# A helical minibinder on the loops of a pRiA4b ORF-3 family protein

The binder covers a surface made mostly of loops, where exposed aromatic rings and prolines sit among acidic side chains. The target is a plasmid pRiA4b ORF-3 family protein from an Actinomycetes bacterium, possibly a single domain of it. All structures and changes in binding described here are computed, not measured.

Target sequence: MAAETYVFRAGLGGFRGVSRKLAVRNDETLADLHQLLQFAFEWDDDHLYSFWLSGTFWDRQPGSEYTCPSPWPEPGVRSARVRLDRLGLRVGQKIAYVFDFGDEWRVRLTLAEIRPASAGACPPILDSRGEAPPQYGYDDEELAETA

Starting binder, 77 residues: STAEERELRQRWYEKGGELLGDFSEELREALRAILEQEGPEAVAEALEELDLDLSPEDMRALMKIVRQMYHYMKARQ

Here is the predicted structure of the unmutated complex.
């Protein structure tokens, strides 16, 4: 069975004009999407993360949150090791994402389209707008204190 | 960074989770309580007092997870 490609538009919260268009296969997971987001926004230092399929950051609605594997699992929170094609996503679906719970990088995701599988390589970053800000570049001394 | 470096960083997060998962449930709950009430530095002190024979790299992996979970707990309040 040929894999479909889910195309997401990812807008970086707090940074107008910084966005990416990302391509992931339907059989990849939210954890794989996280890795692509790290790559696309140039976050070289990995951290924990969460997604909310409700589109609302820190939503407490049961079943909305999918997080990285955790040594202290939170009841009612699902694993990000779930295939995209098992989430019931539809074009227009909004997903909230946070990377680094300390610095709280927010990304608003929209499933922009679902493409049929292609025979050739599909670049994982289809469009880039705006330079990614440094991962640790604003008041670095203040940010480092929370490490 | 290379694909090997990214994979190694991924294993560090998994390593911290595995180390915490190897603790007894009683210890994990005690560390969670210390984290909530006293913060990440108090967890580091508690881990050192337990004489767990952790390498500096293992302690770094544990504490990276612990600090992230601290902020997670604060954000959910």
């Amino acid at each position: 069975m040929a894999a479909e490609t889910y195309v997401f538009r990812a807008g970086l919260g707090g940074f107008r004009g910084v966005s990416r268009k990302l391509a992931v296969r339907n059989d990849e997971t939210l954890a794989d999407l996280h890795q692509l987001l790290q790559f696309a926004f140039e976050w070289d230092d990995d951290h924990l993360y969460s997604f909310w399929l409700s589109g609302t950051f820190w939503d407490r609605q049961p079943g909305s949150e999918y997080t990285c594997p955790s040594p202290w699992p939170e009841p009612g929170v699902r694993s990000a090791r779930v295939r995209l094609d098992r989430l019931g996503l539809r074009v227009g679906q909004k997903i909230a994402y946070v990377f680094d719970f300390g610095d709280e990088w927010r990304v608003r995701l929209t499933l922009a389209e679902i493409r049929p599988a292609s025979a050739g390589a599909c670049p994982p970053i289809l469009d880039s707008r705006g330079e990614a800000p440094p991962q640790y570049g604003y008041d670095d001394e203040e940010l480092a204190e929370t490490a | 960074s290379t694909a090997e470096e990214r994979e190694l960083r991924q294993r560090w997060y998994e390593k911290g989770g595995e180390l915490l998962g190897d603790f007894s449930e009683e210890l994990r709950e005690a560390l969670r309580a210390i984290l909530e009430q006293e913060g990440p530095e108090a967890v580091a002190e508690a881990l050192e007092e337990l004489d767990l024979d952790l390498s500096p790299e293992d302690m770094r992996a544990l504490m990276k997870i612990v600090r992230q979970m601290y902020h997670y707990m604060k954000a959910r309040q």

Binder helix 1 runs along the target's Asp44 to Leu48, helix 2 meets target Trp72, and helix 4 reaches across to target Trp58, Glu65 and Phe101. Each design is compared with the parent, meaning the best design so far.

## Around the target's Trp72 loop

E14D gives no predicted change from the parent. Neither glutamate nor the shorter aspartate at this helix 1 position holds a steady contact with the target, so Glu14 stays.

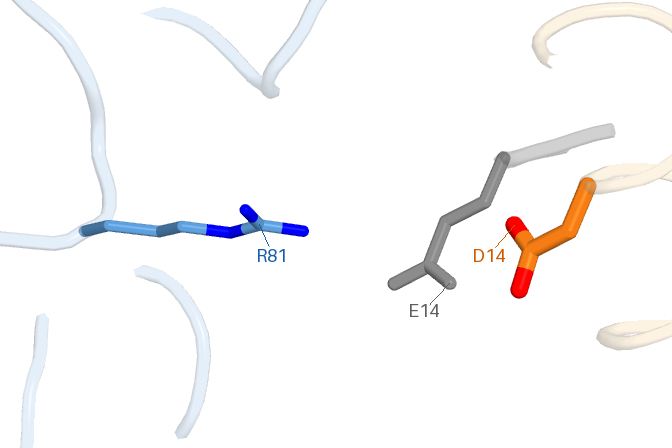
E14D near target Arg81, with the old side chain gray, the new one orange and target residues blue. These views use one predicted model apiece and draw its polar contacts as dashes; the discussion ignores those that don't recur across predictions.

With R32F, the binder is predicted to bind more weakly than the parent. Its Arg32, in helix 2, lies against target Trp72 and forms a salt bridge with target Glu74. Phenylalanine keeps neither contact, and binder Leu35 also leaves Trp72. Arginine probably suits this spot because it serves both a ring and an acid, and it stays.

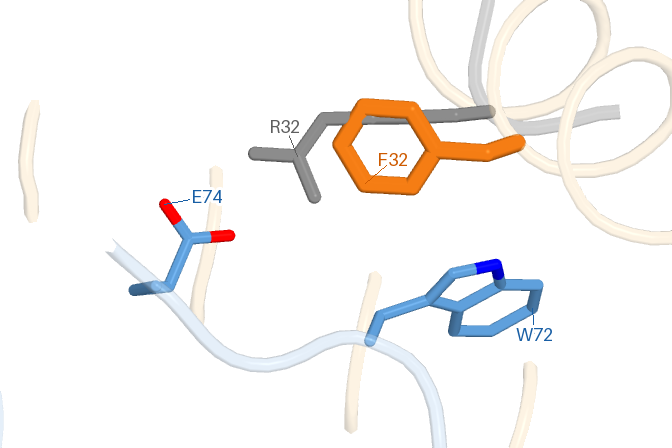
R32F with target Trp72 and Glu74.

Following L20Y, the binder is expected to hold the target about as tightly as before. Tyrosine in helix 1 touches target Pro71 and Trp72 just as leucine does. Added contacts elsewhere, including binder Met73 with Trp72, bring no clear benefit, and Leu20 remains.

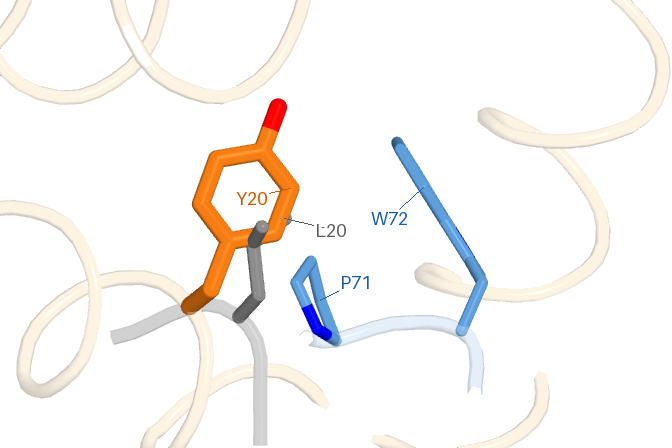
L20Y with target Pro71 and Trp72.

V66I comes out as a predicted improvement on the parent. In helix 4, valine only grazes target Trp72, whereas isoleucine rests against it. Binder Met69 gains target Pro71 and binder Met73 gains Trp72, although binder Leu20 loses that ring. The extra methyl group plausibly fills space beside the indole, and this design becomes the parent.

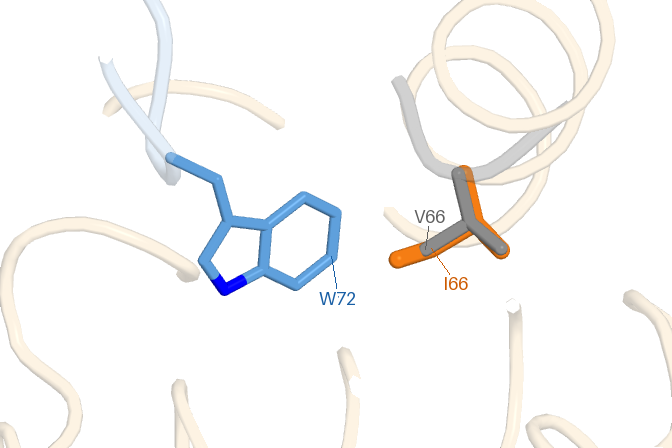
V66I with target Trp72.

## Helix 4 across the middle of the site

The Q68F/M69L design is predicted to bind far more weakly. In the parent, binder Gln68 hydrogen-bonds to target Asp100 and the backbone of Leu48 and Phe101, while binder Met69 covers target Pro71 and Trp72. The variant has no reliable modelled position. Phenylalanine cannot make those hydrogen bonds, a likely cost, though the leucine may contribute too. Both edits are dropped.

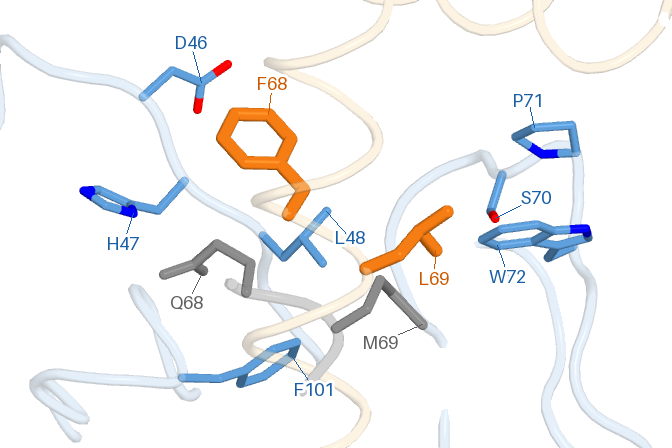
Q68F/M69L with target His47, Leu48, Pro71, Trp72 and Phe101.

After Q68R/H71Q, expected binding is also much weaker. Binder Arg68 finds a salt bridge with target Asp45 and hydrogen bonds to His47 and the Asp46 backbone, but gives up the bonds glutamine makes. At binder position 71, glutamine keeps histidine's contact with target Phe101 and loses Gly102. The new polar contacts apparently fail to replace the original fit, and the parent stands.

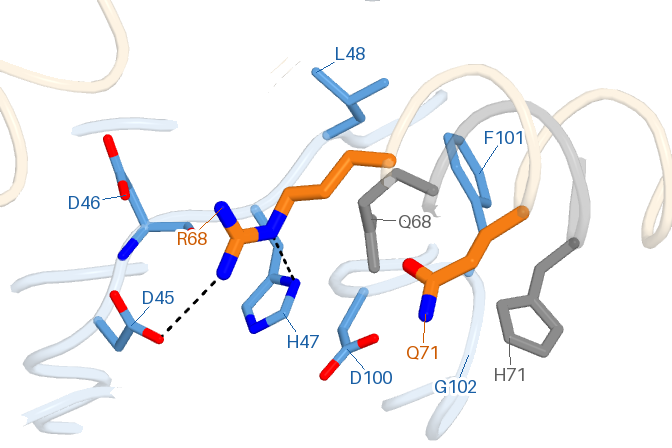
Q68R/H71Q with target Asp45, Asp46, His47, Asp100, Phe101 and Gly102.

E29T/I65L/H71Q/R76N is a large predicted regression. Binder Glu29 and Ile65 only brush the target in the parent, but His71 sits against target Phe101 and Gly102, and binder Arg76 touches target Trp58 and pairs with Glu65. Asparagine lacks arginine's reach and charge, which may matter. With no dependable model of the complex, no single edit can be blamed, and none is kept.

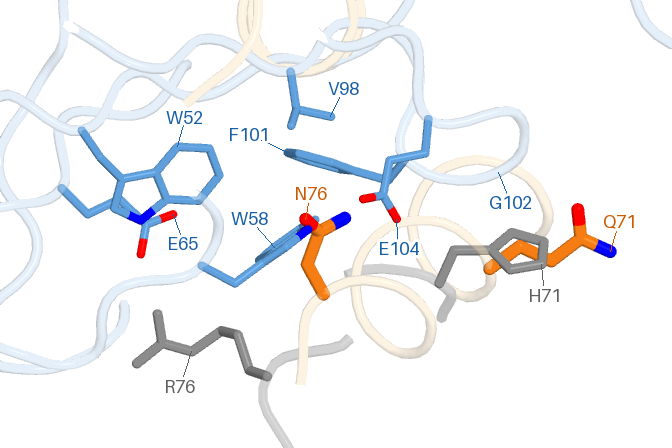
R76N and H71Q laid onto the parent's pose, with target Trp58, Glu65, Phe101 and Gly102.

With I66P, computed binding is far weaker than the parent's. Binder Ile66 touches target Trp72, while the proline variant cannot be placed with confidence. Proline lacks the backbone NH a helix needs, so it probably distorts helix 4. Ile66 stays.

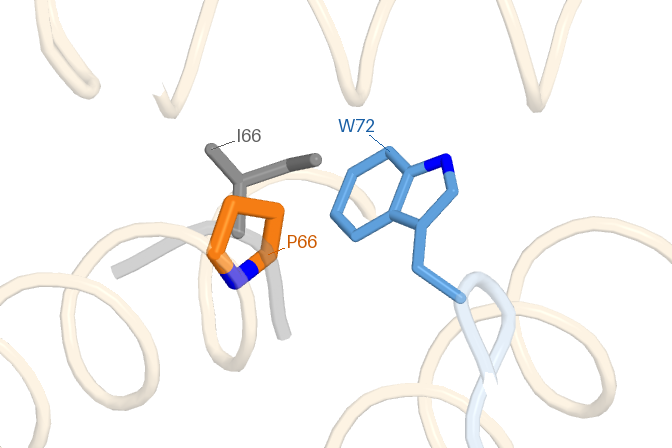
I66P laid onto the parent's pose, with target Trp72.

## Helix 2 and the N-terminal rim

Following R32F, now on the Ile66 parent, the binder is expected to bind much less tightly. This time phenylalanine does touch target Trp72, but the salt bridge to Glu74 is again absent. Binder Arg28, Leu35 and Ile66 all lose Trp72, while Leu20 regains it. Ring contact alone seems a poor substitute for arginine, which is retained.

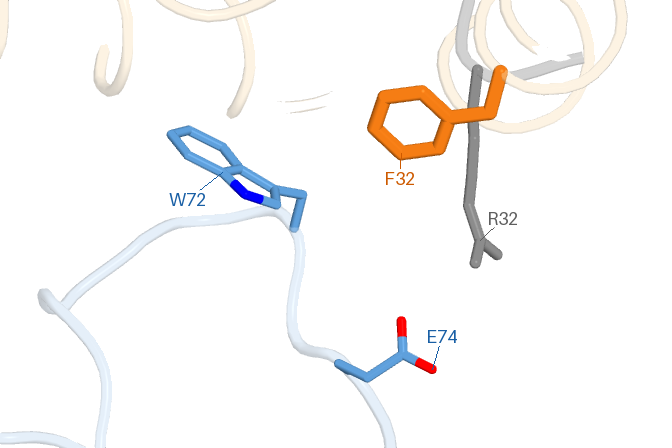
R32F in the Ile66 background, with target Trp72 and Glu74.

S1E/R6K registers as a predicted regression. Binder position 1 has no steady contact before or after. In helix 1, Lys6 keeps arginine's contact with target Asp44 and adds a salt bridge, but binder Lys64 loses its bridge to target Asp45. That trade does not clearly explain the decline, and both edits are discarded.

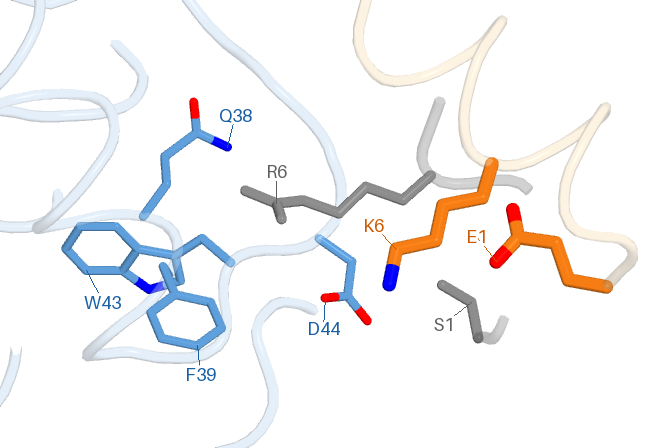
S1E/R6K with target Trp43 and Asp44.

## Helices 3 and 4 behind the interface

The E41D/L62I design is predicted to bind more strongly than the parent. Neither position, in helices 3 and 4 respectively, contacts the target steadily before or after. Binder Gln68 gains a hydrogen bond to target His47, and binder Arg76 loses its close contact with target Glu74. Any effect is presumably indirect, and the pair is carried forward.

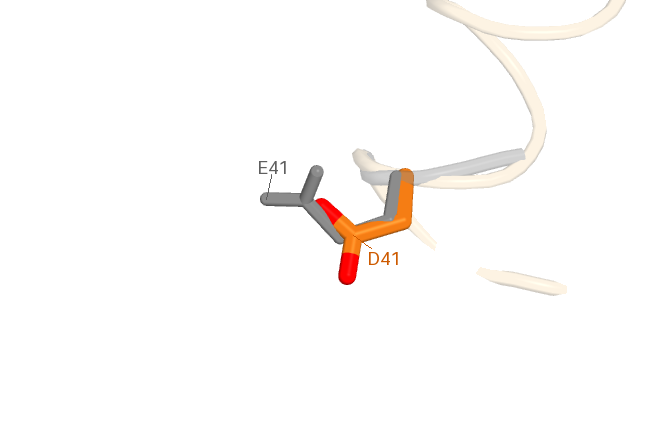
E41D, with no target residue close enough to draw.

After R60I, the binder is expected to bind more tightly again. Its position 60, in helix 4, makes no steady target contact with either side chain, and binder Gln68 actually loses its contacts with target His47. The contacts do not explain this gain. Ile60 joins the parent.

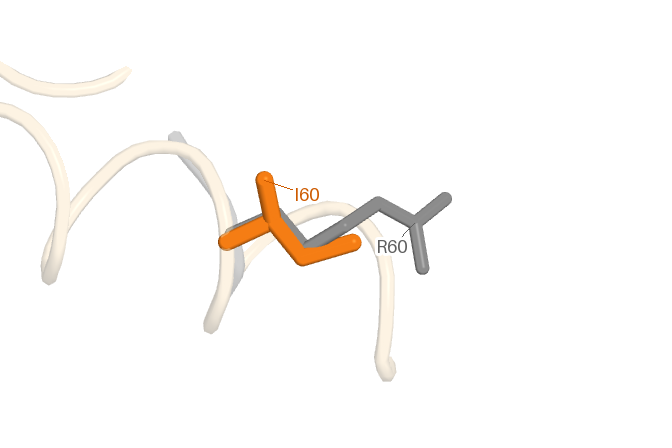
R60I in the binder, with no target residue close enough to draw.

## The central contacts and the flank of helix 1

Y13W/Q68L/M69Q/Y72M is modelled as a large regression. In the parent, binder Tyr13 and Tyr72 hydrogen-bond to target His47 and Glu65 respectively, with Tyr72 also against Trp58 and Phe101. The edits remove both hydroxyls and the Gln68 amide, and put a polar group beside target Pro71 and Trp72. No trustworthy arrangement emerges to separate these effects, and the parent is unchanged.

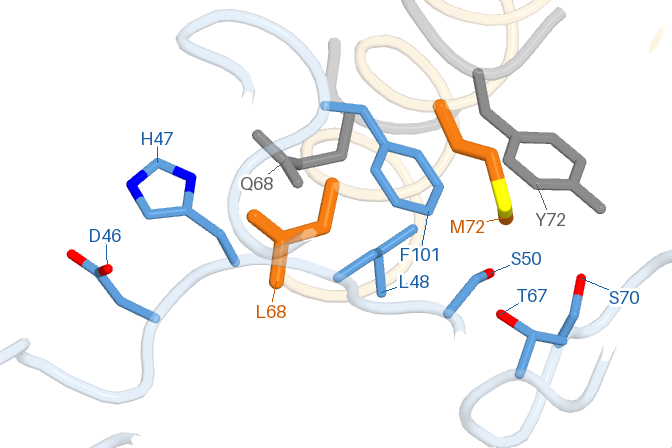
Y72M and Q68L with target His47, Leu48, Ser50 and Phe101.

With K15R, predicted binding about matches the parent's. The swap preserves the charge at a helix 1 position where neither residue engages the target, so Lys15 remains.

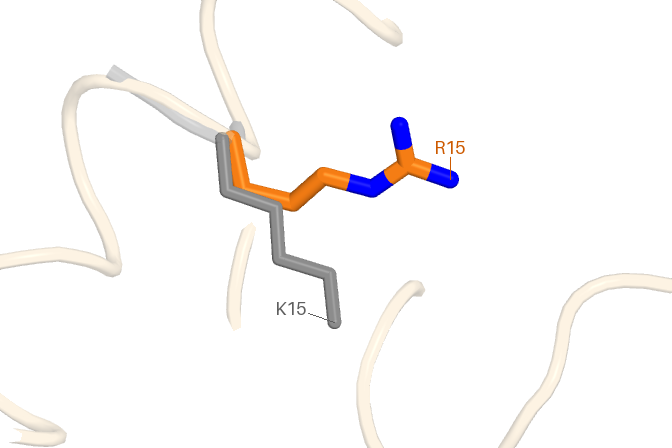
K15R, with no target residue close enough to draw.

Following R32S/L35E/Q68R/M69I, the binder is expected to bind far less tightly. The parent's Arg32, Leu35 and Met69 all touch target Trp72, and its Gln68 bonds to target Asp100. The variant's placement is uncertain. Stripping cover from the indole while replacing the glutamine could account for the loss, and these edits are set aside.

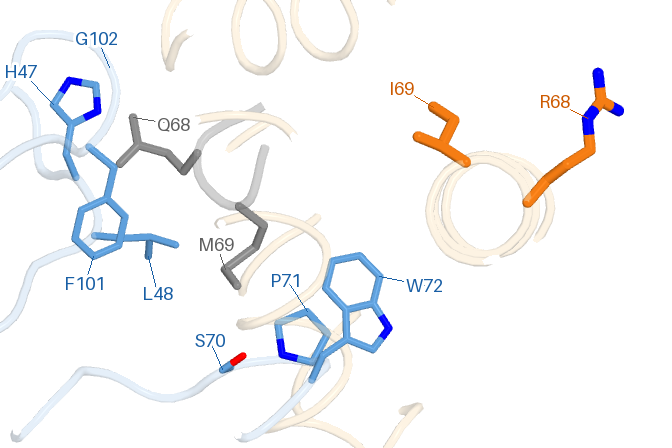
Q68R and M69I laid onto the parent's pose, with target Leu48, Pro71, Trp72 and Phe101.

K15R/E45R shows no real predicted change. Binder position 45, in helix 3, has no steady target contact either way, like position 15. Added positive charge away from the acidic site seems to do little, and neither edit is adopted.

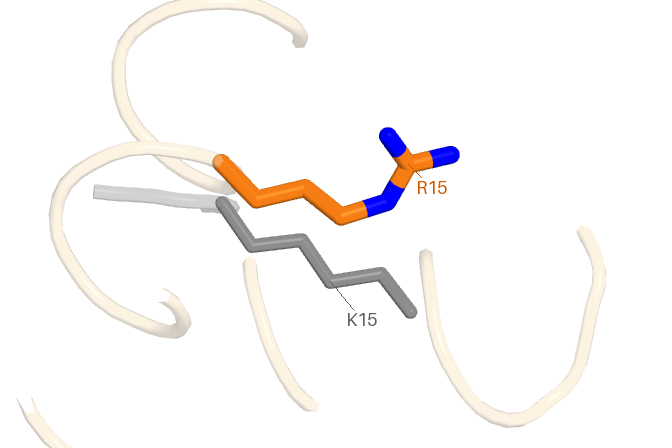
K15R from the K15R/E45R design, with no target residue close enough to draw.

The W12R/G17M/I66V/R67E design is predicted to bind more strongly than the parent. In helix 1, Met17 reaches target Pro69, Ser70 and Pro71, where glycine has no steady contact, and Arg12 skims target Glu142, which tryptophan does not. Binder position 67 stays clear of the target, and Val66 again only grazes Trp72. Binder Ser1 and Arg6 gain target Asp44 and binder Glu5 gains Leu143, while binder Tyr13 loses its hydrogen bond to His47. Methionine filling a gap is a plausible explanation, but no design isolates it. All four edits are kept.

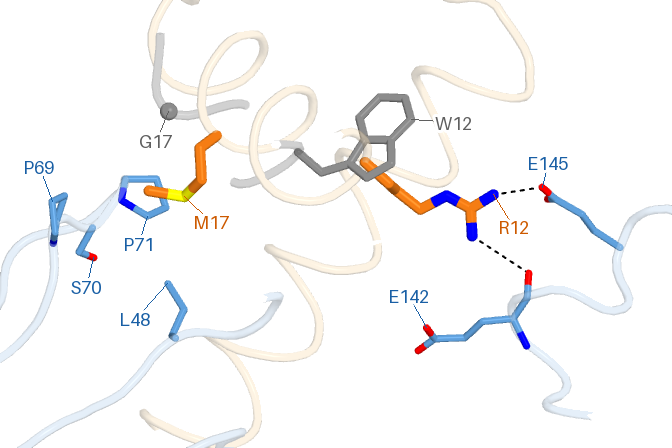
G17M and W12R with target Pro69, Ser70, Pro71 and Glu142.

## The whole interface

That last design is the best overall, with a confidently modelled interface and much stronger predicted binding than the start. It carries W12R/G17M/E41D/R60I/L62I/R67E, with position 66 back at valine.

Final binder: STAEERELRQRRYEKGMELLGDFSEELREALRAILEQEGPDAVAEALEELDLDLSPEDMIAIMKIVEQMYHYMKARQ

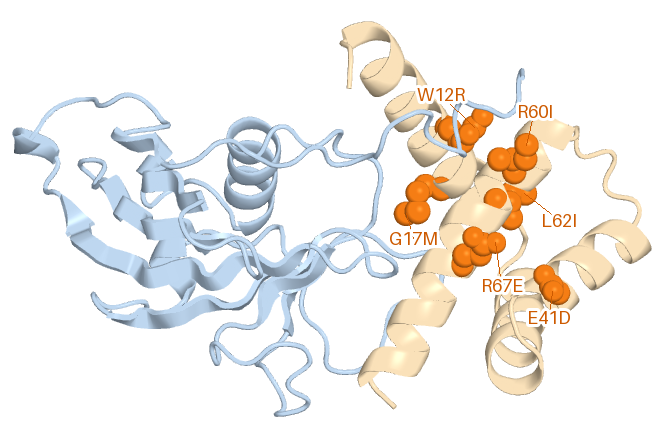
The final complex, with the target pale blue, the binder pale orange and side chains that differ from the start as orange spheres.

The predictions favor nonpolar cover for the target's proline-rich loop and Trp72, supplied by binder Met17, Leu20, Leu35 and Met69. Binder position 32 does best with arginine, which meets both Trp72 and Glu74. At position 66, isoleucine beats valine in isolation, though the best design manages with valine.

They also favor keeping binder Gln68 for its hydrogen bonds at target Asp100 and Phe101, with His71 and Tyr72 against Phe101 and Tyr13 over Asp46 to Leu48. Basic side chains meet the target's acids: binder Arg6 and Arg9 at Asp44, Lys64 at Glu142, and Arg76 at Glu65 and Glu74. These positions are supported only by modelled contacts or combined edits.

The changes the predictions disfavor are proline within helix 4, phenylalanine at binder position 32, and every tested combination that replaces Gln68.